Substitutions in a minibinder against a pRiA4b Orf3-like protein

The target is a bacterial plasmid pRiA4b Orf3-like domain-containing protein, or one domain of it: MKTFIFRTKLLSDKKVAREIEVLENTNLYKLAGAIVDAYDFDFDHCFGFFSKITDGLCFDSERKYELFTDIPDVEQTGAGSVEKTKIGGVWRAAGDKMLFLFDYGDDWRFVVELVGFGEKRQRTKYPRLLKKVGIAPPQYEEVGEEENM

The starting minibinder is: RRLRRFSRGFMRRALRRELEGLSLAEKIEVLEEVLEEVAEINVAQYDSLFMVVLEVIEEAEEASESDEDEEENEENRKDAVELLNKILRLMRQ

Predicted starting complex, target first:
């Protein structure tokens, strides 16, 4: 079975990067979880993948996939389903990139680049963290007791 | 961000605790009131509220499969989805 190797970088600080390896049958929901986990964030917010790689308006991207699209009667934004979309339908060749927007309130943005492919290793769990560069910022500003209240 | 009054983790936990034991209709009423407060104070909290409303929608979907109050539970589900749609519009501004 093939694997996909992604390099992710914080849009706001591209020196902070993670490389992850996932199975080729991974959907976008699982990929989102793997990215968030690689930065030690909690996977507890709305998210999407967008073809416009920008720190500005990305919701008008030509290709977009968002968390909520499968809910009956939800307002349609033109986005595809993160659960029903496999990574191979979005990244076709090395060098292909998408924007990952995590937390529509705090606006965490990651550039997600396919850098290559691998072969599934026997007795190995996927997703697999391959490389960790730089110190991730904390997901939430703290100082004080807000987190434990 | 300098909005220190309501951490996002605290808001979600506080809301879940407040909703415990309430009916679906009561949960929706509470969340509608919270949305008005968030919109006036801290727009960054829309995502946190979105996730709690999503949990209520999942609960309503399970309840609408009940044979006793199927029609009422479906109305509650649609009300919760309409609330979600309001939040989506606010988050995408």

The site consists mostly of loops, where acidic target residues (Asp44, Asp73, Glu75, Asp103, Asp106) accompany His45, Cys46 and the nonpolar Leu67 and Phe68. The binder meets it with its N-terminal region and helices 3 and 4. All structures here are predicted, and every effect on binding is a judgment computed from the modelled interface, not a measurement. Each mutant is compared with the parent, the best design so far.

1. What does p.Arg8Met do in the binder's N-terminal loop? It is predicted to weaken binding. Arg8 forms a salt bridge with target Asp106, whereas neutral Met only rests against His45, and binder Met51 also loses touch with target Asp44. The missing charge is the likely cost.

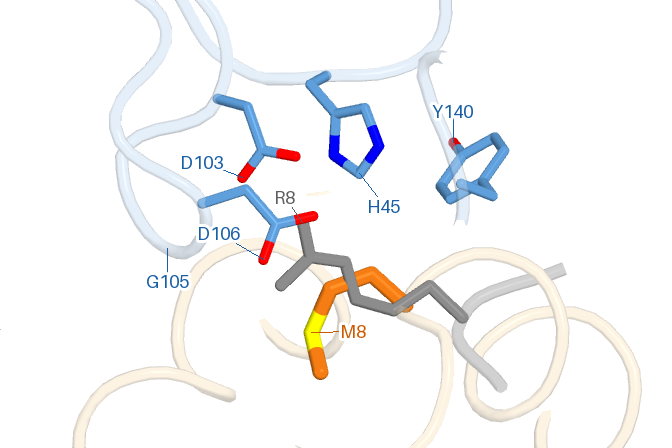
The p.Arg8Met substitution near target His45, Asp103 and Asp106, with the old side chain gray, the new one orange and target residues blue. Only one of the repeated predictions is pictured each time, with dashes for its possible hydrogen bonds; a bond that most other predictions lack is treated as absent in the text.

2. How does p.Arg2Tyr fare, earlier in that loop? Computed binding is about the same. Neither side chain makes lasting contact with the target, and the parent is kept.

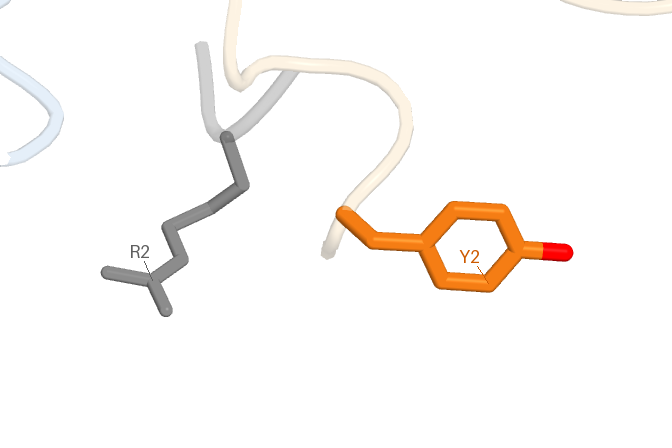
The p.Arg2Tyr substitution, old binder overlaid on the new pose, with no target residue near enough to draw.

3. What follows from p.Met51Leu in helix 3? The modelled interface deteriorates. Met lies against target Asp44, His45, Cys46 and Leu67, while Leu keeps only Asp44 and His45. Hydrogen bonds from binder Arg12 and Asn85 also go. Shorter, branched Leu probably cannot reach as far as flexible Met.

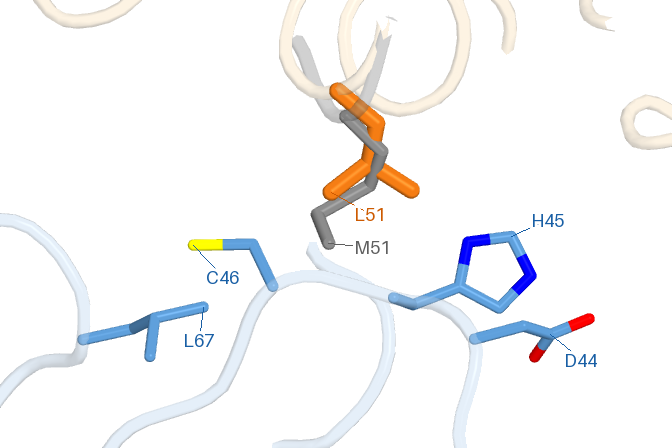
The p.Met51Leu substitution beside target Asp44, His45, Cys46 and Leu67.

4. What happens with p.Arg12Ala in helix 1? Predicted binding hardly moves, so the parent stays. Ala gives up a salt bridge to target Asp44 and a hydrogen bond to Tyr140, which suggests that these attractive-looking contacts contribute little overall.

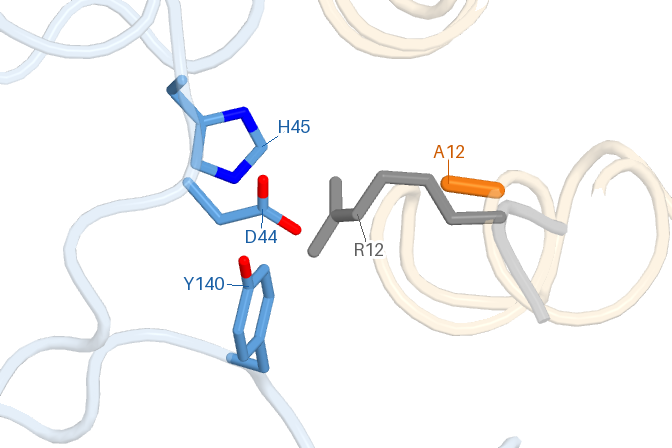
The p.Arg12Ala substitution near target Asp44, His45 and Tyr140.

5. Does the charge reversal p.Arg4Glu matter? The mutant is expected to bind much like the parent and is not adopted. This loop position has no steady target partner with either charge.

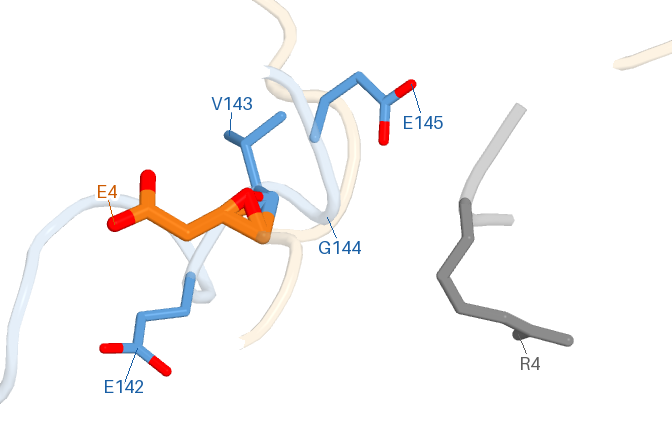
The p.Arg4Glu substitution, old binder overlaid on the new pose, near target Glu142, Val143 and Glu145.

6. How do p.Arg2Lys and p.Arg12Tyr act together? They are predicted to destabilize the complex, and the binder shifts position. Residue 2 remains unengaged, while Tyr12 loses the contacts with target Asp44 and Tyr140. Ala12 loses them without penalty, so the bulky ring may be responsible, though the pair is not separated.

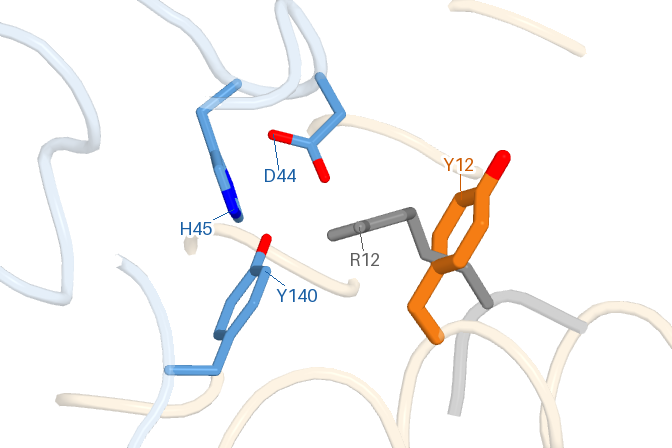
The p.Arg12Tyr substitution near target Asp44, His45 and Tyr140.

7. What about p.Arg8Lys? Computed binding is essentially unchanged, and Arg stays. Lys preserves the salt bridge to target Asp106 and also leans on Tyr140. Set beside the Met mutant, this points to positive charge as the useful feature.

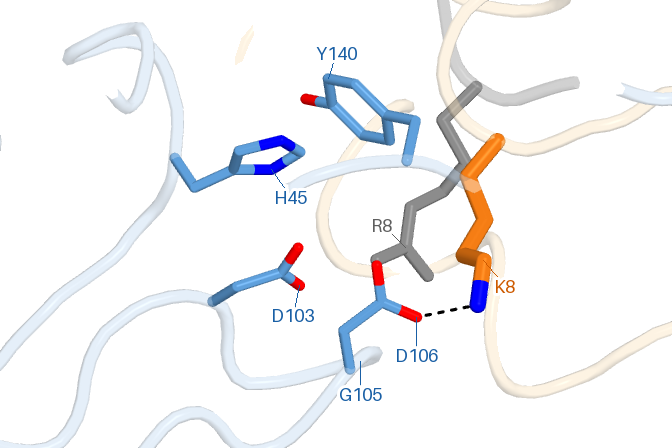
The p.Arg8Lys substitution near target Asp103, Asp106 and Tyr140.

8. What comes of p.Gly9Arg in the loop with p.Ala44Arg in helix 3? The modelled interface improves, and this mutant becomes the parent. Arg9 reaches target Tyr140, where Gly has no steady contact, and Arg44 settles against Gly105, which Ala only grazes. Binder Arg12 loses its hydrogen bond to Tyr140. Long, positive side chains plausibly suit this acidic neighborhood, but neither substitution can be credited alone.

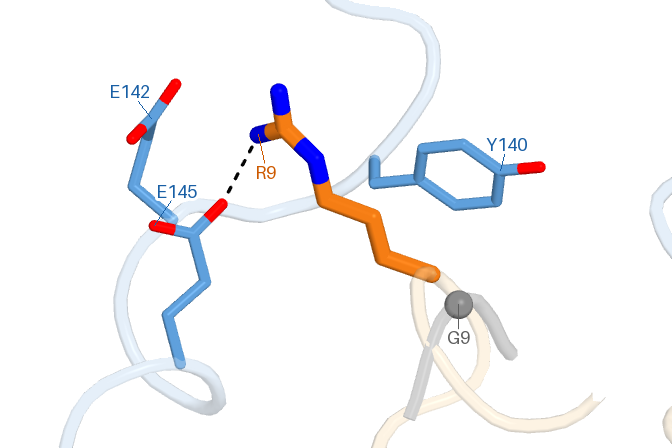
The p.Gly9Arg substitution near target Tyr140, Glu142 and Glu145.

9. Does p.Arg8Lys behave differently in this parent? Again, predicted binding holds level. Lys keeps the contacts with target Asp106 and Tyr140 and adds a salt bridge to Asp103, without evident benefit. Arg8 is retained.

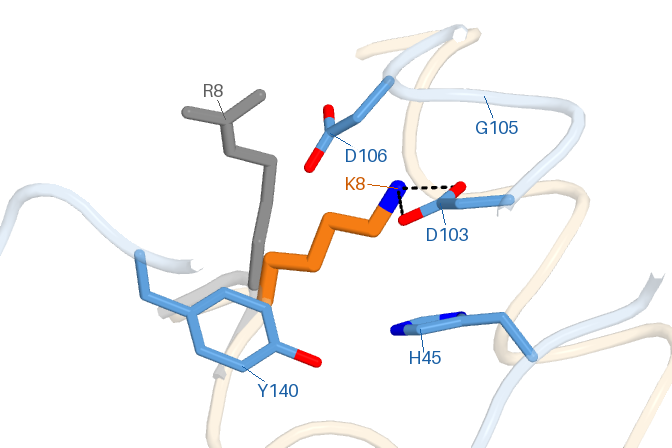
The p.Arg8Lys substitution beside target His45, Asp103, Asp106 and Tyr140.

10. What results from the reversion p.Arg44Ala plus p.Phe50Met, both in helix 3? Computed binding goes down sharply. Ala44 only brushes target Gly105, and Met50 keeps Cys46 but loses Phe68. Neighboring binder Met51 also leaves Leu67. Losing aromatic packing could be costly, but the reversion may contribute too.

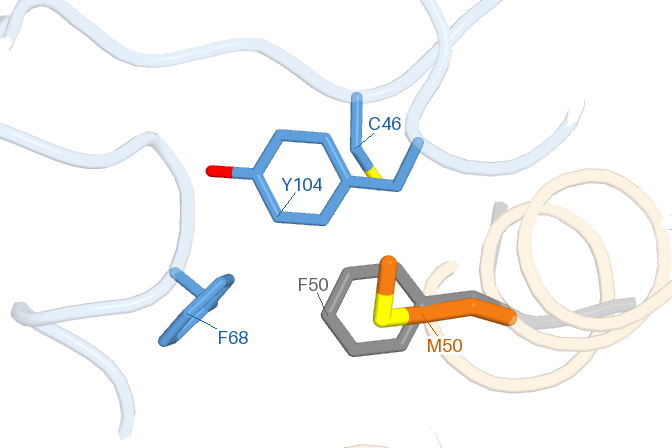
The p.Phe50Met substitution beside target Cys46, Phe68 and Tyr104.

11. How does p.Arg12Gln fare alongside p.Leu84Phe in helix 4? This mutant is expected to be a much weaker binder. Gln12 keeps a hydrogen bond to the backbone of target Asp44 but loses the salt bridge. Phe84 presses on target Phe68, Ile71 and Val74, where Leu only skims the last two, and binder Asp47 loses its bond to the Cys46 backbone. Since Ala12 is tolerated earlier, crowding by Phe84 is a reasonable but unproven explanation.

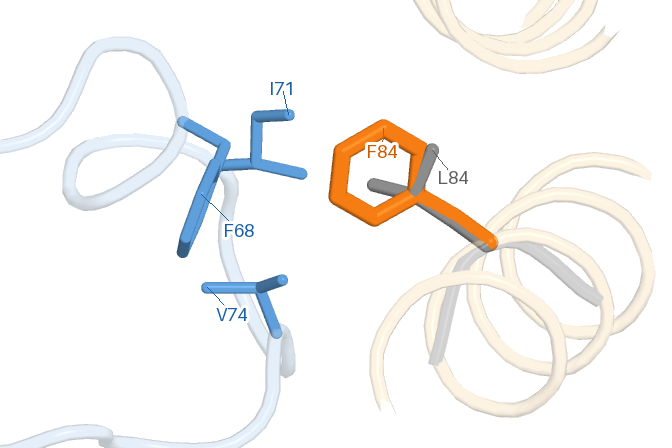
The p.Leu84Phe substitution beside target Phe68, Ile71 and Val74.

12. What does p.Phe6Asn do in the N-terminal loop? Computed binding goes down. Phe has no steady target contact, and Asn only grazes Tyr140, Glu141 and Val143. Binder Arg9 gains a salt bridge to target Asp42, but Arg8 leaves Tyr140 and Arg12 loses its bond to the Asp44 backbone. The effect may be indirect, through the loop's shape.

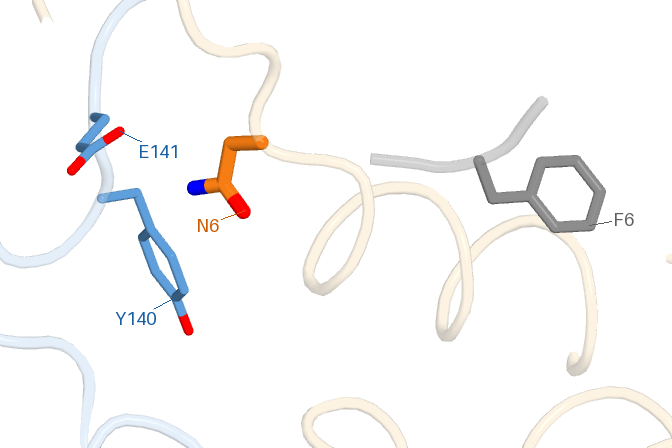
The p.Phe6Asn substitution, old binder overlaid on the new pose, near target Tyr140 and Glu141.

13. What happens when p.Asp47Ile in helix 3 joins p.Arg92Tyr in helix 4? The modelled interface deteriorates greatly. Asp47, despite lying near the like-charged target Asp103, hydrogen-bonds to His45 and the backbones of Cys46 and Tyr104. Ile can only rest on Tyr104 and Gly105. Tyr92 stays against target Phe59 and Thr77 but trades the Glu66 salt bridge for a hydrogen bond, and binder Arg44 leaves Gly105. The lost Asp47 network looks important, although either substitution could be responsible.

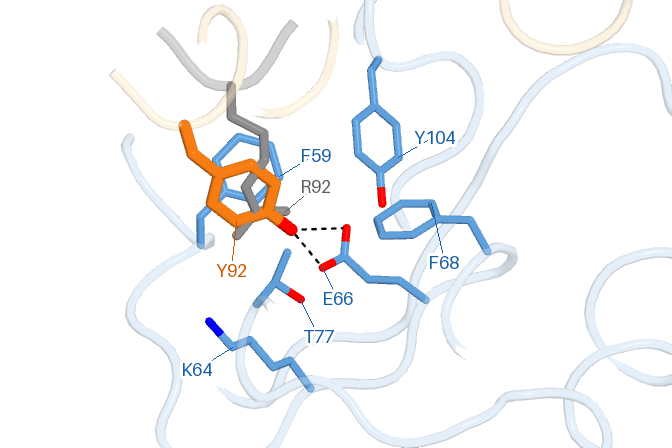
The p.Arg92Tyr substitution among target Phe59, Lys64, Glu66 and Thr77.

14. What is the effect of p.Glu61Tyr, further along helix 3? It is predicted to weaken binding. Glu lies at the fringe of target Ile71 and Pro72, whereas Tyr sits against Pro72. Meanwhile binder Arg77 loses its hydrogen bond to the Pro72 backbone and its salt bridge to Asp73, so the ring may displace a more valuable neighbor.

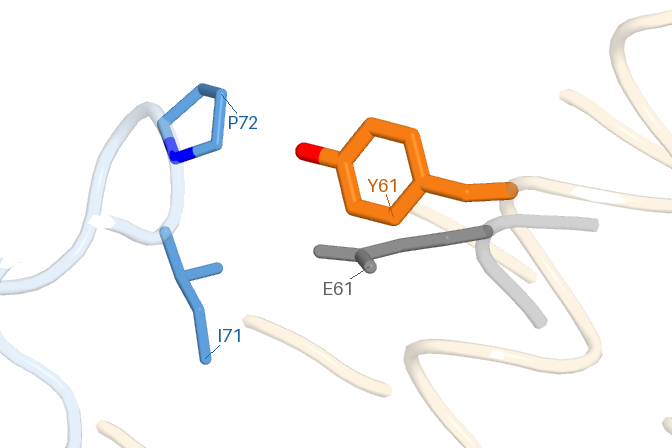
The p.Glu61Tyr substitution beside target Ile71 and Pro72.

15. Where does p.Leu84Ala lead? It is predicted to strengthen binding, and the mutant becomes the parent. Leu only skims target Ile71 and Val74, and Ala makes no steady contact, so the contacts alone do not explain the gain. A small residue may let helix 4 sit more comfortably, which would also fit the Phe84 mutant.

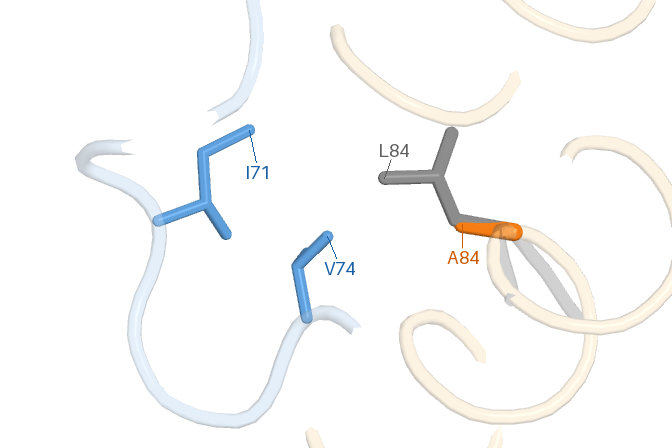
The p.Leu84Ala substitution near target Ile71 and Val74.

16. What about p.Arg8Lys combined with p.Ala63Lys in helix 3? The pair is predicted to destabilize the complex severely, and the parent stays. Lys8 keeps salt bridges to target Asp103 and Asp106 but lacks the hydrogen bond Arg8 now makes to His45. Position 63 has no steady target contact before or after. Lys8 is tolerated in earlier parents, which casts suspicion on Lys63, but the contacts do not account for so large a drop.

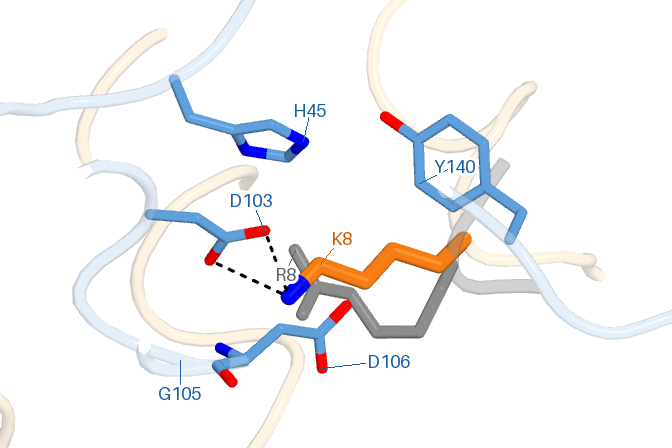
The p.Arg8Lys substitution beside target His45, Asp103, Asp106 and Tyr140.

The best design carries p.Gly9Arg, p.Ala44Arg and p.Leu84Ala, has a confidently modelled interface, and is expected to be a far stronger binder than the start: RRLRRFSRRFMRRALRRELEGLSLAEKIEVLEEVLEEVAEINVRQYDSLFMVVLEVIEEAEEASESDEDEEENEENRKDAVELANKILRLMRQ

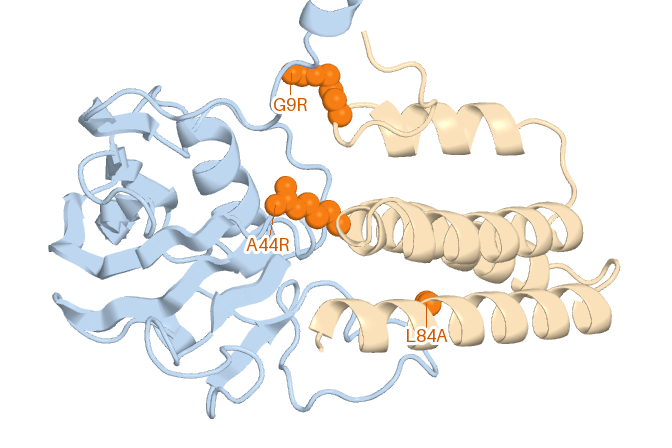
The final complex, target pale blue and binder pale orange, with side chains that differ from the start as orange spheres.

The predictions favor positive charge facing target Asp103 and Asp106. Binder position 8 suits Arg, with Lys tolerated on its own. Arg9 and Arg44 help as a pair, the first lying on target Tyr140 and the second ultimately forming a salt bridge with Asp106. On helix 3, the models favor flexible Met51 reaching target Cys46 and Leu67. They also support keeping aromatic Phe50 on Phe68 and the hydrogen-bonding Asp47, though these are changed only in double mutants.

On helix 4, the predictions favor small Ala84. The binder's Arg77, Arg89 and Arg92 pair with target Asp73, Glu75 and Glu66, Asn85 bonds to the target backbone, and Leu88 and Met91 cover Phe68 and Tyr104, although none is tested singly. The results argue against a neutral residue at binder position 8, Leu at 51, Asn at 6 and Tyr at 61, and more tentatively against aromatic bulk at 12 or 84 and Lys at 63.